# Redesigning a minibinder for the RCK C-terminal domain of CGSHiGG_02670

Target sequence: VDAPTVAYSGEIRSERVVVTNEKVLGKKIRALGIHQKYGVVISRLNRAGIELVPTGNTTLQFGDVLHMVGRSDVLNQAISVIGN

Starting minibinder, 90 residues: MKEYKIRVKKSGKKGYVELSKELVNFIVKELIKSDDELSENFSFDVKIEEKDDYYIVYILLKNPEKKYLYEELREYIANVLFQDYVVDLQ

Here is the predicted structure of the unmutated complex.
Amino acid sequence: VDAPTVAYSGEIRSERVVVTNEKVLGKKIRALGIHQKYGVVISRLNRAGIELVPTGNTTLQFGDVLHMVGRSDVLNQAISVIGN
Amino acid sequence: MKEYKIRVKKSGKKGYVELSKELVNFIVKELIKSDDELSENFSFDVKIEEKDDYYIVYILLKNPEKKYLYEELREYIANVLFQDYVVDLQ
Repeated sequence: VDAPTVAYSGEIRSERVVVTNEKVLGKKIRALGIHQKYGVVISRLNRAGIELVPTGNTTLQFGDVLHMVGRSDVLNQAISVIGN
Repeated sequence: MKEYKIRVKKSGKKGYVELSKELVNFIVKELIKSDDELSENFSFDVKIEEKDDYYIVYILLKNPEKKYLYEELREYIANVLFQDYVVDLQ
């Protein structure tokens, strides 16, 4: 097998994820380490019906809807950090 | 049309997973699509050239007098791709 190019093979895709994990509430996106660990980024954030551009300083709130983007073989792992 | 070039580092720090060309392409196109004004003013034909430590992303602005849209898009790209730190985009 071509080892999946070192564990992060798979097509890039986007998923919408609702922030529900209490362990990440109030944390800055930068503090989650999602890009560092999985190569996954948060491209969009909807908060109470308003589209916001997420930055590393943006803090997560319960019910935020995120667009998470990354390789399909690791995306679900990164999503589980955030919630369902 | 006015062409802009953005340098995007493949990785900002030791231990970070490198950005792939595919991810950068996906994100740039997604950001353009996310806003009606951006969608109307930028070509979706995004071209990316790979170098040793960075990518050059070519952004085509349809209406050169609206340079502020390029500045907004560039900032959005930096905020999303490098949420863990600030990068110097050219």

The target is the RCK C-terminal domain of CGSHiGG_02670, a putative transport protein from Haemophilus influenzae. Its site has a hydrophobic strand surface (Ile12, Val41, Val69) bordered by polar Ser14, Ser43 and Arg44. Nearby lie a helix carrying Arg30 and His35 and a loop carrying Val53 and Thr55. The binder engages through helices 1 and 3 and adjoining loops.

All structures and effects here are predicted; nothing has been measured. Each design modifies the current lead, initially the starting sequence.

## Design 1: Y85Q

Binder loop residue Tyr85 only grazes target Arg30. With glutamine, predicted binding is essentially unchanged, and the starting design stays. The binder shifts and Gln85 finds no lasting partner, suggesting that the ring contributes little here.

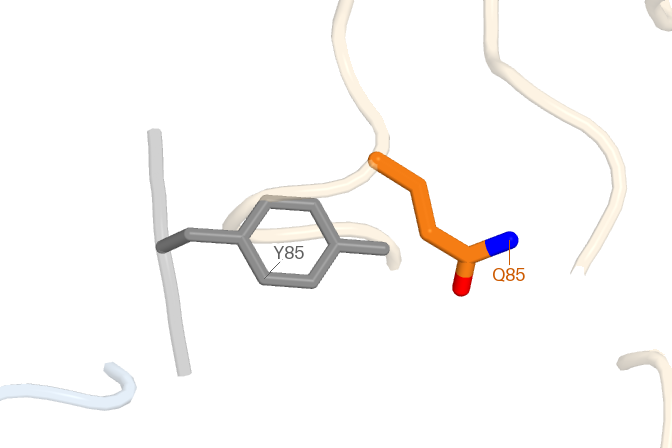
Y85Q, with the old binder overlaid on the new pose, the old side chain gray and the new orange; target residues, otherwise blue, are too distant to draw. Here and below, any dashes link polar atoms that lie close in one sampled model; the text counts only contacts that most of the models share.

## Design 2: L23I/N79E

Leu23, in binder helix 1, rests against target Ile12 and Val69, while Asn79, in helix 3, meets target Thr55. The calculation disfavors the pair. Glu79 still reaches Thr55, but the pose moves and Ile23 only brushes the target. A beta-branched side chain may fit poorly here, although either change could be responsible.

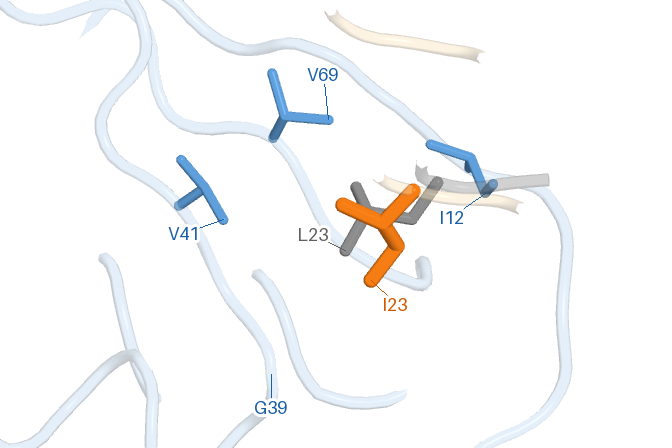
L23I with target Ile12, Gly39, Val41 and Val69.

## Design 3: L23M/N79D

The same binder residues, facing the hydrophobic surface and target Thr55, become methionine and aspartate. Predicted affinity rises, making this the current lead. Both keep their partners, so the contacts do not explain the gain.

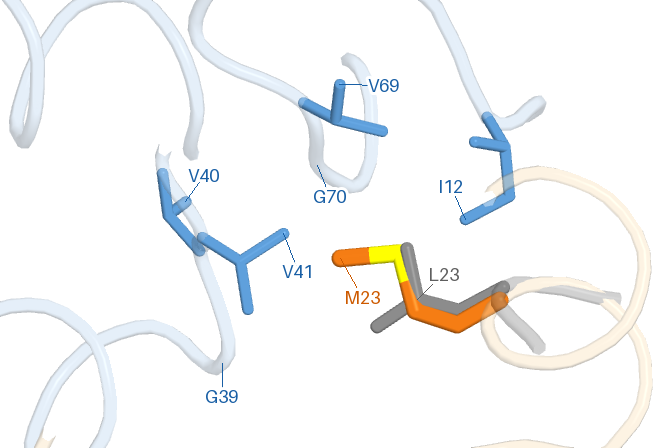
L23M with target Ile12, Val41, Val69 and neighbors.

## Design 4: M23L

Binder Met23, lying against target Ile12 and Val69, reverts to leucine. Predicted binding is about the same, and methionine stays. Leu23 still touches Ile12. Since either residue serves, N79D probably supplies the preceding gain.

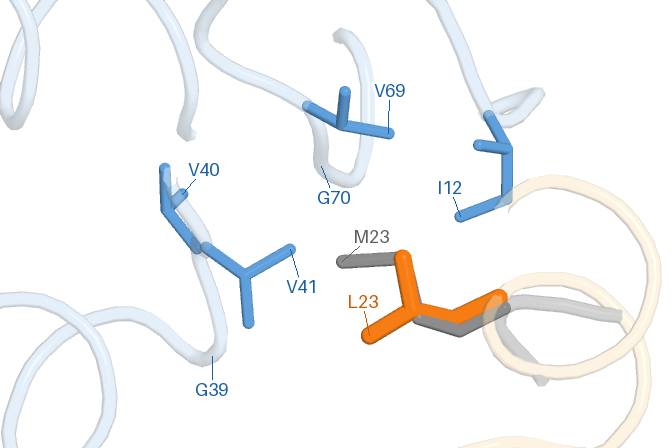
M23L with target Ile12, Val41, Val69 and neighbors.

## Design 5: K33E

Lys33, in binder helix 1, has no stable target contact. With its charge reversed, the modelled interface improves slightly, and the change is kept. Glu33 also lacks a partner, but binder Phe82 now meets target His35 and Gly56, while some other contacts lapse. The effect seems indirect, perhaps electrostatic.

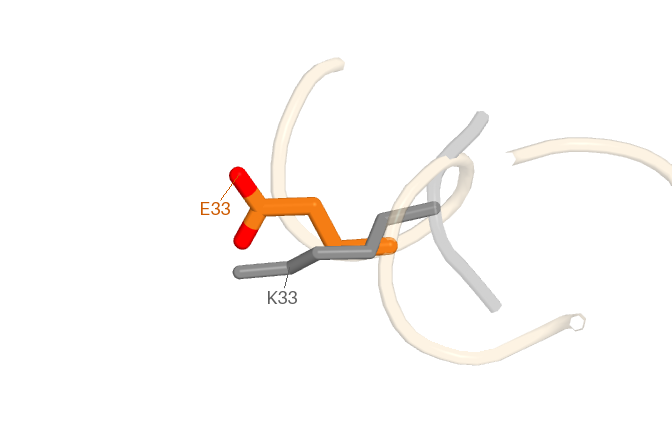
K33E, with no target residue near enough to draw.

## Design 6: I6F/Y85I

Ile6, in binder strand 1, makes no lasting target contact, whereas Tyr85 in the current lead touches and hydrogen-bonds to target His35. This design is expected to be a weaker binder. Phe6 remains off the interface, and Ile85 merely skims target Arg30. Losing the His35 interaction may matter, but a bulkier residue 6 could also disturb the fold.

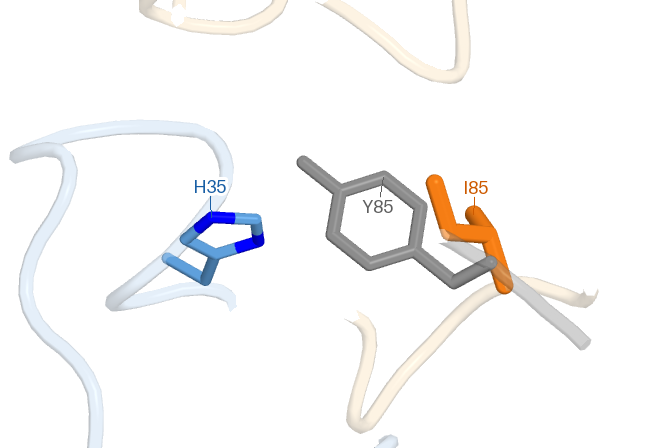
Y85I with target His35.

## Design 7: Y76R/D79N

In binder helix 3, Tyr76 touches target Val53 and Asp79 touches Thr55. Predicted affinity holds roughly level, so the current lead stands. Both replacements keep these partners. The changes could be individually neutral, or they could cancel.

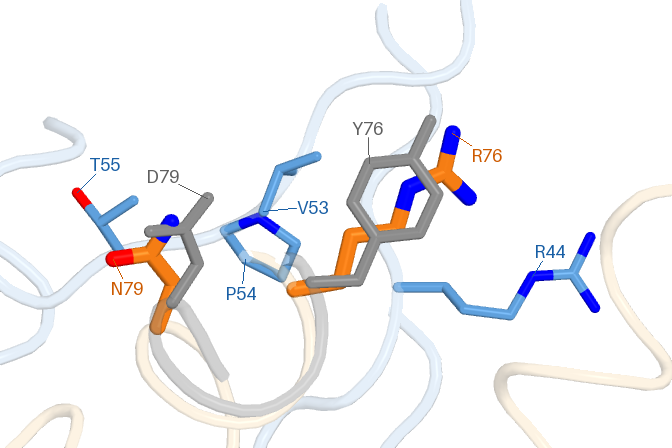
Y76R/D79N with target Arg44, Val53, Pro54 and Thr55.

## Design 8: D79N

Binder Asp79, beside target Thr55, now changes alone. Predicted binding is reduced. Asn79 contacts target Val53 and Thr55, but binder Phe82 leaves target His35 and Gly56, and binder Asp84 loses its salt bridge to target Arg30. Aspartate may help position the loop after helix 3. By comparison, Y76R appears to offset this cost in design 7.

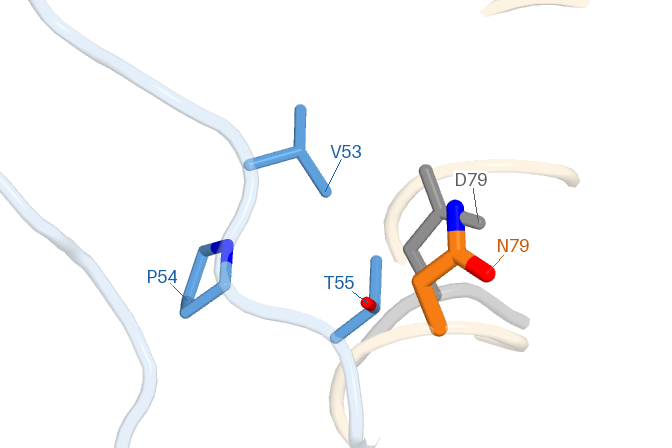
D79N with target Val53, Pro54 and Thr55.

## Design 9: V17Q/Y76E

Binder loop residue Val17 sits against target Gly39, and binder Tyr76 against Val53. The pair is favored by the calculation and carried forward. Gln17 contacts target His35 and Gly39 and hydrogen-bonds to the backbone of Gln36 and Lys37. An amide suits such a helix end, where carbonyls often lack partners. Glu76 keeps Val53 and adds a salt bridge to target Arg44, so either change could help.

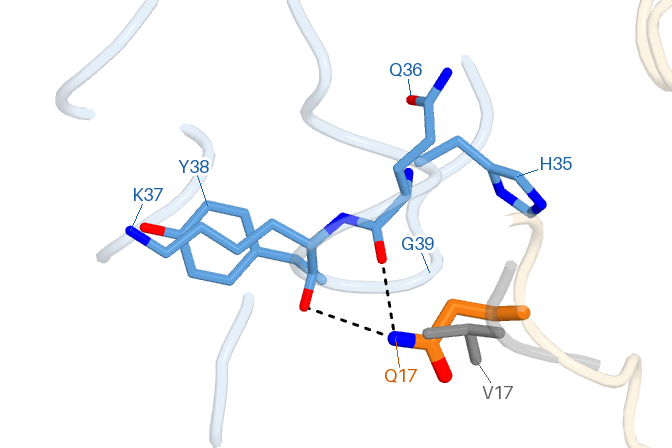
V17Q with target His35 through Gly39.

## Design 10: Q17V/D36E

Binder Gln17, bonded to the target backbone, returns to valine, while Asp36, off the interface in binder helix 2, becomes glutamate. Predicted affinity falls. Val17 touches target Tyr8 and Gly39, but its side chain cannot hydrogen-bond. As Glu36 also lacks a partner, losing glutamine is the likelier cause.

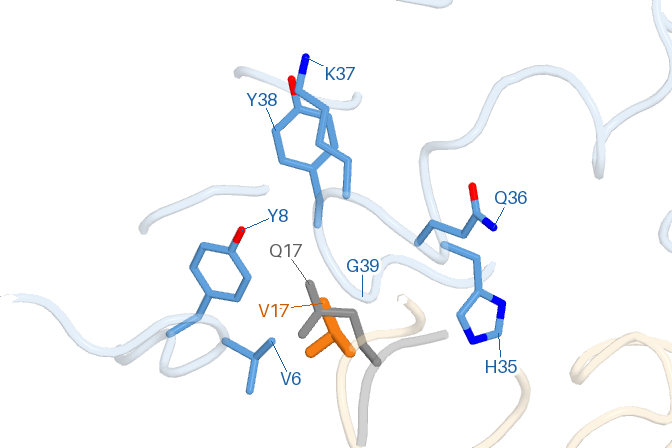
Q17V with target Val6, Tyr8 and His35 through Gly39.

## Design 11: F26L/I27F

In binder helix 1, Phe26 covers target Ile12, Arg13, Ser14 and Val69, and Ile27 meets target Val41. The calculation strongly disfavors this design. It yields no reliable placement, so new contacts cannot be read. Moving the aromatic bulk along the helix plausibly leaves a gap at one position and crowds the next.

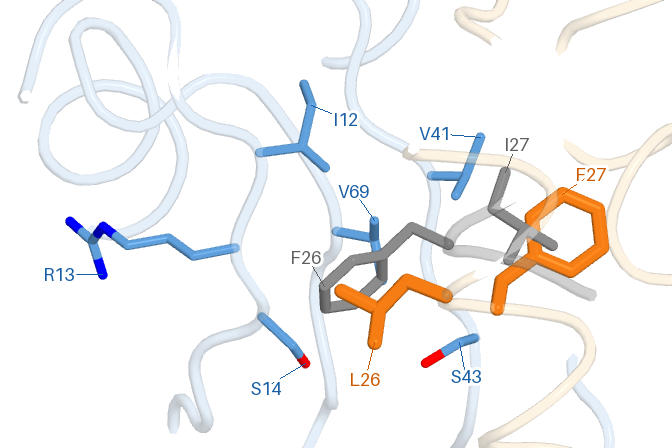
F26L/I27F with target Ile12, Arg13, Ser14, Val41, Ser43 and Val69.

## Design 12: Q17V/D79Q

Binder Gln17 bonds to the target's helix end, and binder Asp79 adjoins target Thr55. With both replaced, the modelled interface deteriorates sharply. Val17 retains only target Gly39, while Gln79 touches Val53 and Thr55. The drop exceeds that of design 10, consistent with an added cost for losing aspartate.

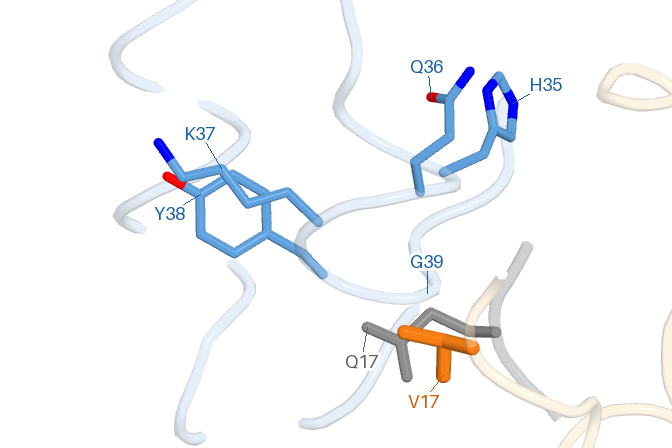
Q17V with target His35 through Gly39.

## Design 13: E76R

Binder Glu76 touches target Val53 and forms a salt bridge with Arg44. The arginine variant is expected to be a stronger binder and becomes the current lead. Arg76 keeps Val53 without the bridge, and binder Glu30 gains a hydrogen bond to target Ser14. The bridge thus seems dispensable, and the benefit may come from a small adjustment across the interface.

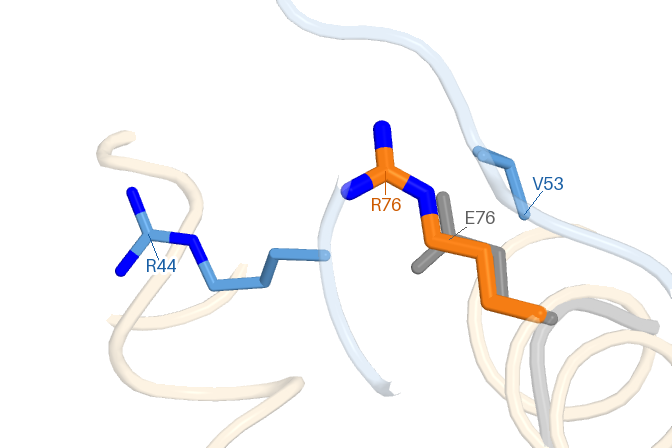
E76R with target Arg44 and Val53.

## Design 14: E30S

Glu30, in binder helix 1, hydrogen-bonds to target Ser14 and Ser43. With serine, predicted affinity falls steeply. Ser30 has no stable partner, and binder helix 3 loses contacts with target Val41 and Val53. Serine is probably too short to span the gap.

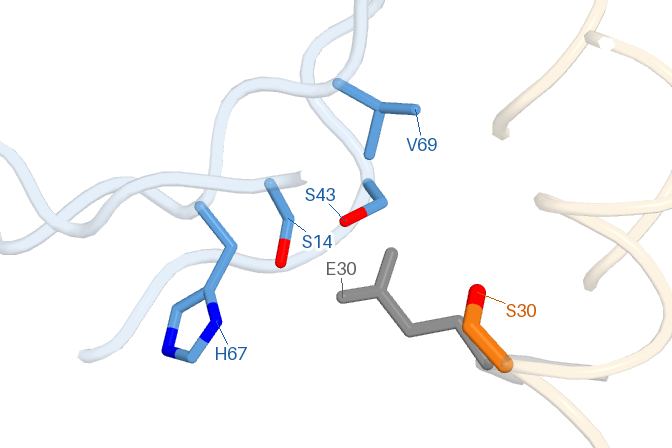
E30S with target Ser14, Ser43, His67 and Val69.

## Design 15: I27Y

Binder Ile27, against target Val41, becomes tyrosine. Predicted binding is greatly reduced. Tyr27 still reaches Val41, but binder Tyr16 loses target His35, and Gln17 loses its bond to target Gln36. The large ring may displace the binder, which would also fit design 11.

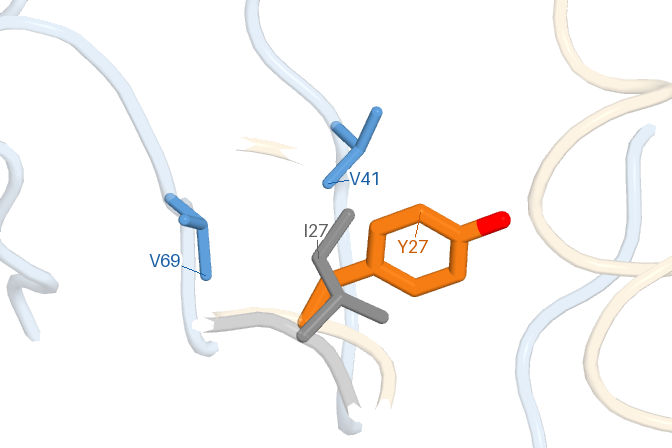
I27Y with target Val41 and Val69.

## The final design

Design 13 is the best overall, carrying V17Q/L23M/K33E/Y76R/N79D. Its predicted binding is far better than at the start, and its interface is modelled with confidence.

Final sequence: MKEYKIRVKKSGKKGYQELSKEMVNFIVKELIESDDELSENFSFDVKIEEKDDYYIVYILLKNPEKKYLYEELRERIADVLFQDYVVDLQ

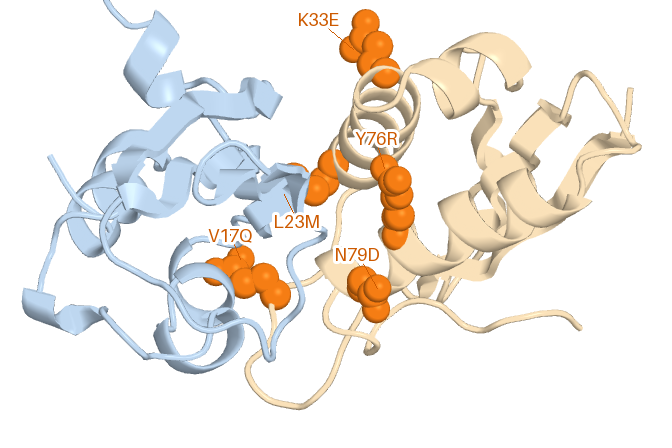
The final complex, with the target pale blue, the binder pale orange and the changed side chains as orange spheres.

## What this target wants

The predictions favor a hydrophobic face on binder helix 1 against target Ile12, Val41 and Val69: methionine or leucine at 23, phenylalanine at 26 and isoleucine at 27. Binder Val80 and Leu81 add packing, though neither is varied.

Around this core, they favor polar side chains with enough reach: glutamate at binder position 30 for the target's two serines, and glutamine at 17 for its helix end. Facing the target's Val53–Thr55 loop, aspartate fares best at 79 and arginine at 76. Glutamate at 33 helps slightly.

The calculations argue against an aromatic ring at 27, serine at 30, an amide at 79 and, probably, valine at 17.